A lone tryptophan, set in an aspartate-rich loop, marks this site on the Arc-like DNA binding domain from Enterobacterales. The binder was a nanobody. All the structures here were modeled, and every effect on binding is a prediction drawn from them, not a measurement.

Target sequence: MSREDPQLRIRLPVELKEKVEEAAKANGRSINAEIVHRLDVSFLKDIPTDQLISAKEAIQIVNKAKDELSGIIFERTFTEINKKIRLGHTSFFIDLDDLELDGISEDDFSSLFSLTFNRLNELGYAVSDRTWDVGGFLVEIPE

Starting nanobody, the initial lead: QVQLVESGGGLVQPGRSLRLSCAASGYSIRFRIIAWYRQAPGKQRELVASISAFGNTFYADSVKGRFTISRDNGKNTVYLQMNSLKPEDTAVYYCNVLFRDYWGQGTQVTVSS

Predicted complex (target, then binder):
Amino acid sequence: MSREDPQLRIRLPVELKEKVEEAAKANGRSINAEIVHRLDVSFLKDIPTDQLISAKEAIQIVNKAKDELSGIIFERTFTEINKKIRLGHTSFFIDLDDLELDGISEDDFSSLFSLTFNRLNELGYAVSDRTWDVGGFLVEIPE
Amino acid sequence: QVQLVESGGGLVQPGRSLRLSCAASGYSIRFRIIAWYRQAPGKQRELVASISAFGNTFYADSVKGRFTISRDNGKNTVYLQMNSLKPEDTAVYYCNVLFRDYWGQGTQVTVSS
Repeated sequence: MSREDPQLRIRLPVELKEKVEEAAKANGRSINAEIVHRLDVSFLKDIPTDQLISAKEAIQIVNKAKDELSGIIFERTFTEINKKIRLGHTSFFIDLDDLELDGISEDDFSSLFSLTFNRLNELGYAVSDRTWDVGGFLVEIPE
Repeated sequence: QVQLVESGGGLVQPGRSLRLSCAASGYSIRFRIIAWYRQAPGKQRELVASISAFGNTFYADSVKGRFTISRDNGKNTVYLQMNSLKPEDTAVYYCNVLFRDYWGQGTQVTVSS
């Protein structure tokens, strides 16, 4: 508490003033410190409850997000291929760095690409380990 | 801020060994392809070795059997073990995160008698 802190003058109902005095005494601090503490804590309660997700709820969202990410990778891959083949390219880098895939598990990392890689293989494209990581991959039309 | 720092270079006689290190900070190398390149004076930078996100390795023909790339994700570091060094291995060696413009400043390796 600095002497340069601004001052605020307020009126309290007598019952509330007594409660604050009792709490300050019980907590071993001044009435001013008790009020400041309670106001600080009350602003933490302004966080919307819809932002306070339980771990059980979070895992359901995580599982849905994996399907969405798999679909995003698939769509981006074929959008890029279709764009670049019309420009005469036979090699296509699929940039995924914006998806922040570093944060997912190793098991999930491999599975996120299964749909896309299986379809690429069915259609005759090649993807190599040497050019595939969490930030993207290179798709080639083989000989 | 992403930094890659190469170390372990030096002057050695032919037939000797060196071990290069590439330590990353501000960037995780987990699930990333890391490559070693080298550049001799007056020549283009060339790929020497790479290690995939899953630990698979690739080597240029000129170093195959003599060089070994490895990674330690816990130390966020990649290594290049260079055995049976030859004068033609003389170059500045750089590490790089593939498909990203993250390069170190390089470490000089000089092989001469």

In round 1, F31N appeared to impair predicted binding. In CDR1, Phe31 had rested against the target's Ser105, Glu106, Phe109 and Val134, with a backbone-to-backbone hydrogen bond to Val134. Asparagine only packed against Val134 and lost that bond, suggesting it was too small and polar for this partly greasy patch.

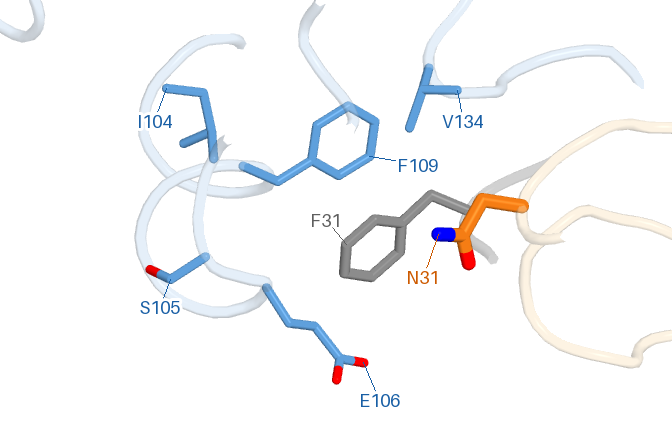
F31N beside target Ser105, Glu106, Phe109 and Val134, with the old side chain gray, the new one orange and target residues blue. In every panel, a dashed line is a polar contact in that particular model; some don't hold up in repeat predictions, and the text doesn't count them.

Round 2 introduced F99G+R100G, and what came back was a steep decline in predicted binding. In CDR3, Phe99 had packed against target Phe93 and Thr131, while Arg100 formed salt bridges with target Asp95 and Asp97 and hydrogen-bonded to the Gly135 backbone. The variant could not be placed reliably. Losing either side chain, or loosening the loop with glycines, could have been responsible.

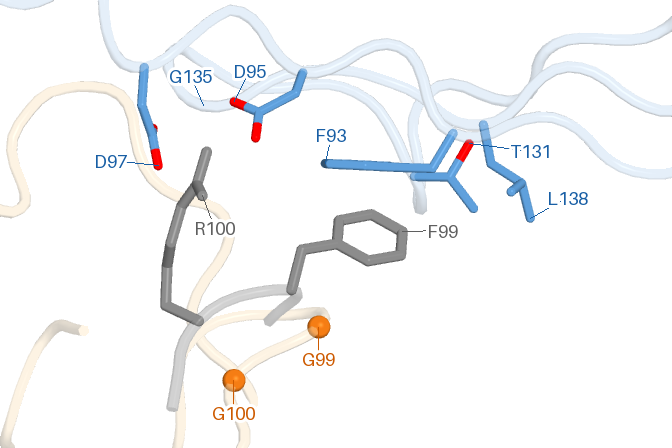
F99G+R100G near target Phe93, Asp95, Asp97 and Thr131.

For the F99L variant in round 3, the modeled interface bound better. Leucine kept the contacts with target Phe93 and Thr131 and added Trp132 and Asp133. Its branched side chain probably fitted against this loop more snugly than a flat ring. This became the current lead.

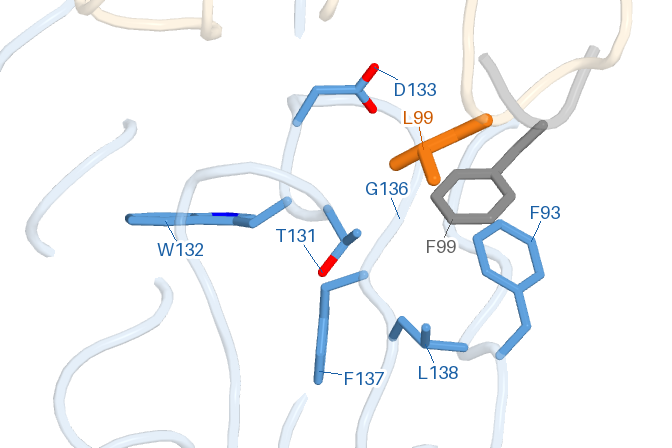
F99L among target Phe93, Thr131, Trp132 and Asp133.

With F58M+R100A in round 4, predicted binding weakened. Methionine in CDR2 lay against target Arg130, as Phe58 had. Alanine gave up Arg100's salt bridges to target Asp95 and Asp97 and merely grazed the latter. The lost charge pairing seemed the likelier cause, although the mutations were not tested separately.

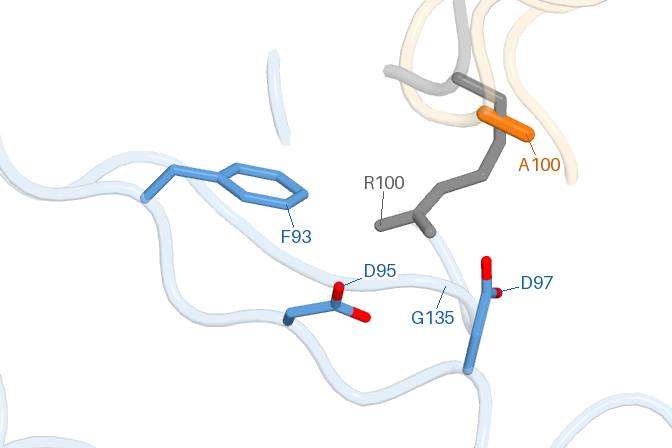
R100A near target Phe93, Asp95, Asp97 and Gly135.

The L99N variant of round 5 was built from the current lead and was predicted to be a much weaker binder. Asparagine still met target Phe93 but let go of Thr131, Trp132 and Asp133. It is close to leucine in size, so the position probably needed nonpolar character.

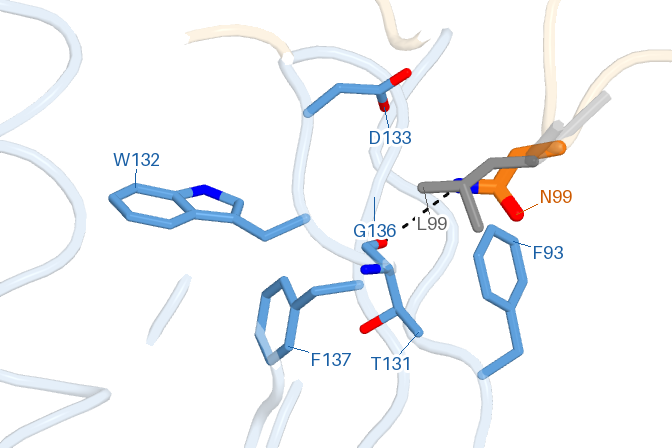
L99N beside target Phe93, Thr131, Trp132 and Asp133.

In round 6, F31N+R100V appeared to impair computed binding severely. The mutations removed the ring lying against target Ser105, Glu106 and Val134, along with the charge paired with target Asp95 and Asp97. No trustworthy bound arrangement emerged, so there were no new contacts to read, and the damage could not be divided between them.

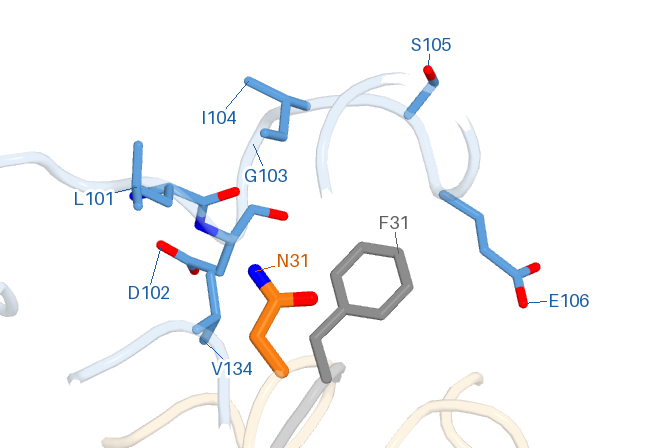
F31N, with the variant overlaid on the earlier design's pose, near target Ser105, Glu106 and Val134.

Introducing F54I in round 7 gave no real shift in predicted binding. In CDR2, Phe54 had touched target Phe109, Ser110 and Trp132, and isoleucine kept all but Ser110. The nanobody's Ser52 and Phe58 also gained contact with target Asp129. A smaller hydrophobe apparently sufficed, but the mutation was not carried forward.

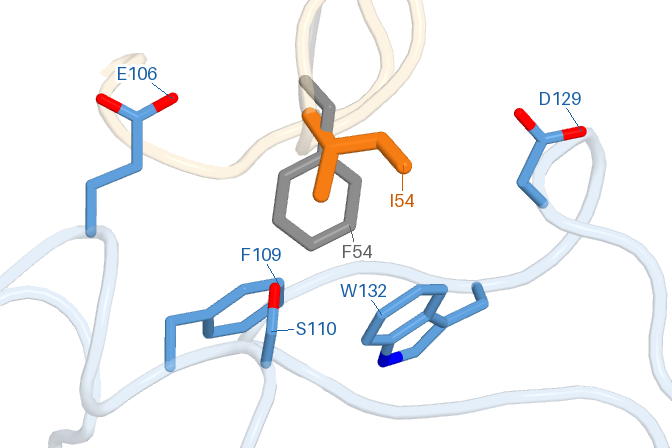
F54I near target Phe109, Ser110, Asp129 and Trp132.

For the R100N variant in round 8, the modeled interface bound worse. The salt bridges gave way to glancing contacts with target Phe93, Asp95, Asp97 and Gly135. A short, neutral amide presumably lacked both the reach and the charge to engage the aspartates.

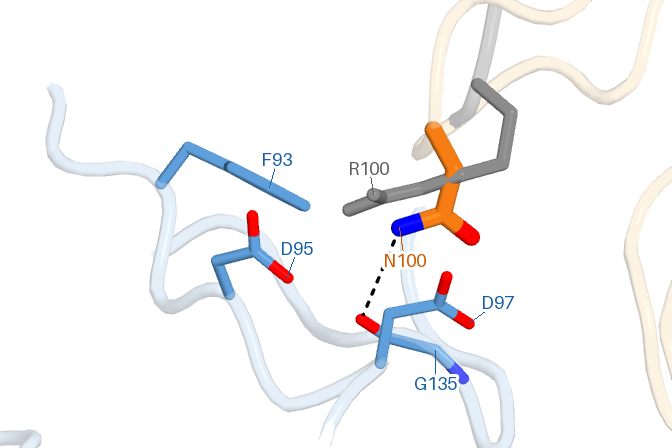
R100N beside target Phe93, Asp95, Asp97 and Gly135.

Round 9 built R32Y from the current lead, giving a far weaker predicted binder. In CDR1, Arg32 had formed a salt bridge with target Asp97 and leaned on Val134. With tyrosine, the nanobody had no convincing placement. A stiff, uncharged ring was plausibly a poor match for this acidic surface.

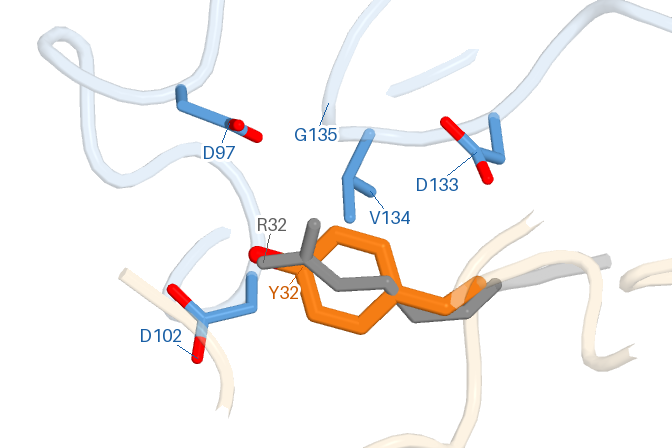
R32Y near target Asp97, Asp102 and Val134.

With R100H in round 10, computed binding weakened. Histidine hydrogen-bonded to target Asp97 and Asp133 and sat against Gly135, but the salt bridges were gone. Histidine is mostly uncharged at neutral pH, so the result suggested that hydrogen bonds could not replace arginine's charge here.

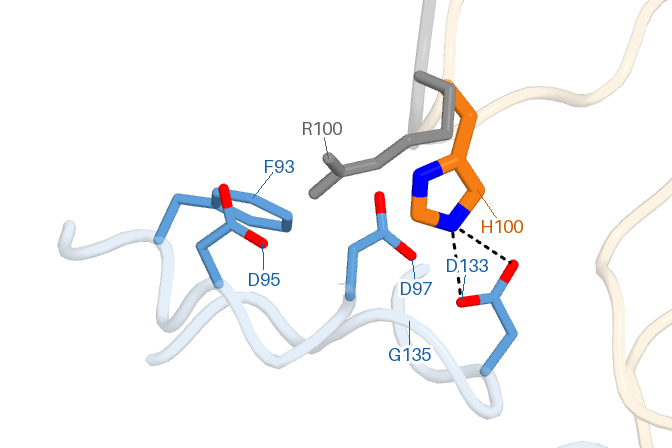
R100H among target Asp95, Asp97, Asp133 and Gly135.

In round 11, F31L+F54L appeared to improve predicted binding. Leu31 traded target Ser105 and Glu106 for Phe109, keeping both the packing and the backbone hydrogen bond with Val134. Leu54 stayed on target Phe109 but left Ser110 and Trp132, and the nanobody's Arg32 picked up target Asp133. Gathering both leucines around Phe109 may have made a better hydrophobic cluster, though neither could be credited alone. Both joined F99L in the current lead.

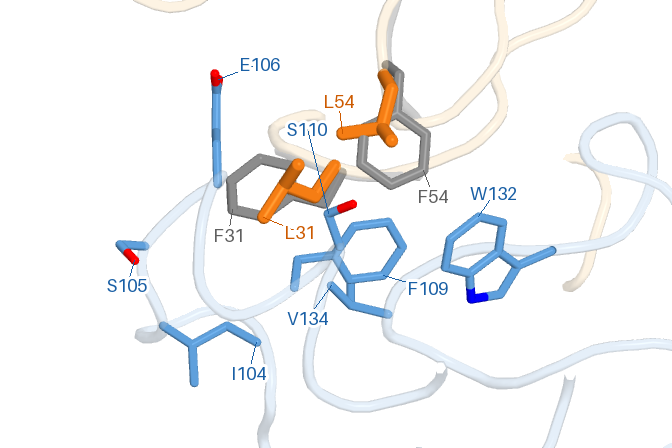
F31L+F54L around target Glu106, Phe109, Trp132 and Val134.

Round 12 introduced F58H, and the result was no appreciable shift in predicted binding. Histidine rested on target Arg130 just as phenylalanine had, so this contact seemed to tolerate a more polar ring. The current lead kept Phe58.

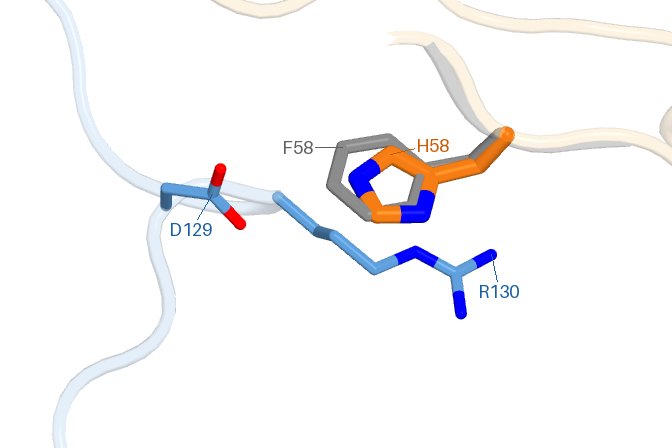
F58H beside target Asp129 and Arg130.

For the F58L variant in round 13, the modeled interface bound about the same. Leucine also preserved the contact with target Arg130, implying that an aromatic ring was unnecessary there. It was not adopted either.

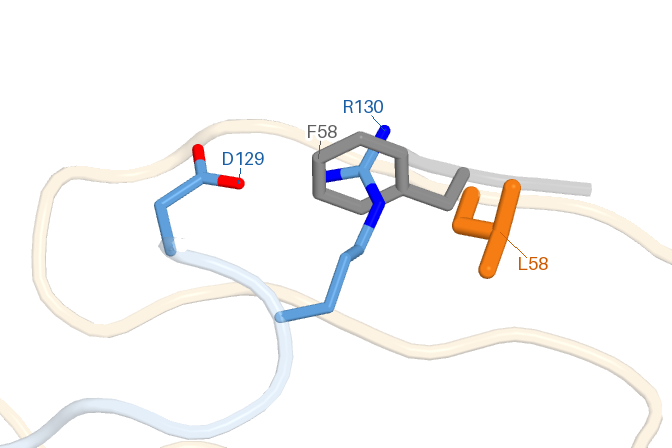
F58L beside target Asp129 and Arg130.

Round 14 revisited L99N, now on the lead carrying Leu31 and Leu54, and it was the weaker predicted binder. This time asparagine touched target Phe93 and Asp133 and hydrogen-bonded to Asp133 and the backbones of Thr131 and Gly136. Leucine's packing against Thr131 and Trp132 was lost. The drop was milder than in round 5, but the new bonds probably could not repay the lost packing and the cost of stripping water from an amide.

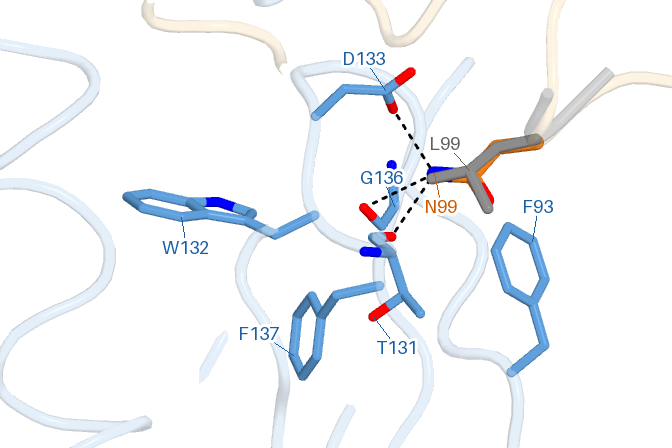
L99N among target Phe93, Thr131, Trp132, Asp133 and Gly136.

With S52E in round 15, predicted binding held steady. In CDR2, Ser52 had touched target Asp129. Glutamate reached Arg130 as well, but brought its negative charge close to Asp129, and the nanobody's Asn56 lost its hydrogen bond to that aspartate. Elsewhere, nanobody Tyr27 gained a hydrogen bond to target Asp97, and nanobody Ser28 met target Asp102. Gains and losses may have canceled, and serine stayed.

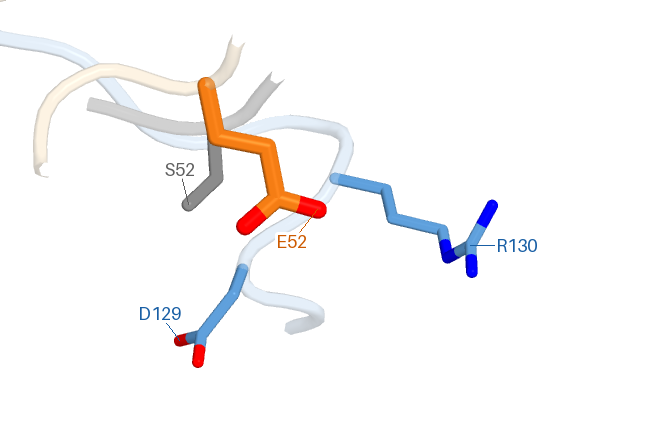
S52E near target Asp129 and Arg130.

In round 16, I33V appeared to improve computed binding. In CDR1, Ile33 had packed against target Thr131, Trp132 and Asp133. Valine lay against Arg130 instead, while the backbone hydrogen bond to Asp133 survived. The contacts did not clearly explain the gain, though a side chain shorter by one carbon may have eased crowding. The mutation was kept.

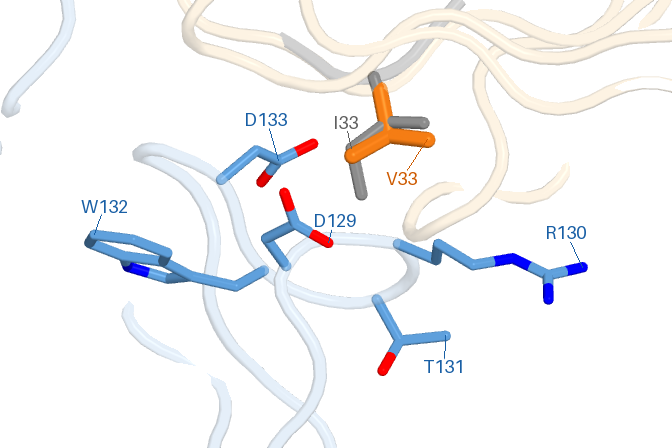
I33V beside target Arg130, Thr131, Trp132 and Asp133.

The best design overall was F31L+I33V+F54L+F99L. It was predicted to bind far better than the starting nanobody, and its interface was modeled with confidence.

Final sequence: QVQLVESGGGLVQPGRSLRLSCAASGYSIRLRVIAWYRQAPGKQRELVASISALGNTFYADSVKGRFTISRDNGKNTVYLQMNSLKPEDTAVYYCNVLLRDYWGQGTQVTVSS

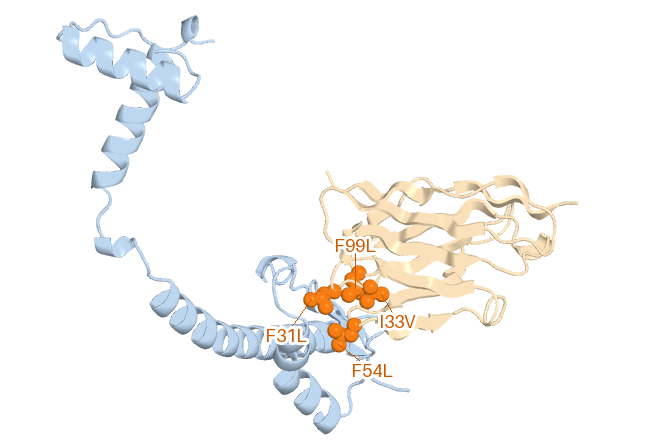
The whole final complex, with the target pale blue, the nanobody pale orange and the side chains changed from the start as orange spheres.

For this target, the predictions favored positive charge facing the aspartates and medium-sized aliphatic side chains on the nonpolar patches. In the final model, nanobody Arg32 paired with target Asp97 and Asp102, and nanobody Arg100 with target Asp95 and Asp97. Leucine did best at nanobody position 99, against target Phe93 and the Trp132 loop. Leucines at 31 and 54 were favored as a pair around target Phe109, and valine was preferred to isoleucine at 33. Every improvement preserved the backbone hydrogen bonds from nanobody positions 31 and 33 to target Val134 and Asp133.

Nanobody positions 52 and 58 tolerated the single changes tried, without predicted benefit. What the models disfavored was giving up either arginine or putting asparagine at 31 or 99, even when a replacement brought new hydrogen bonds.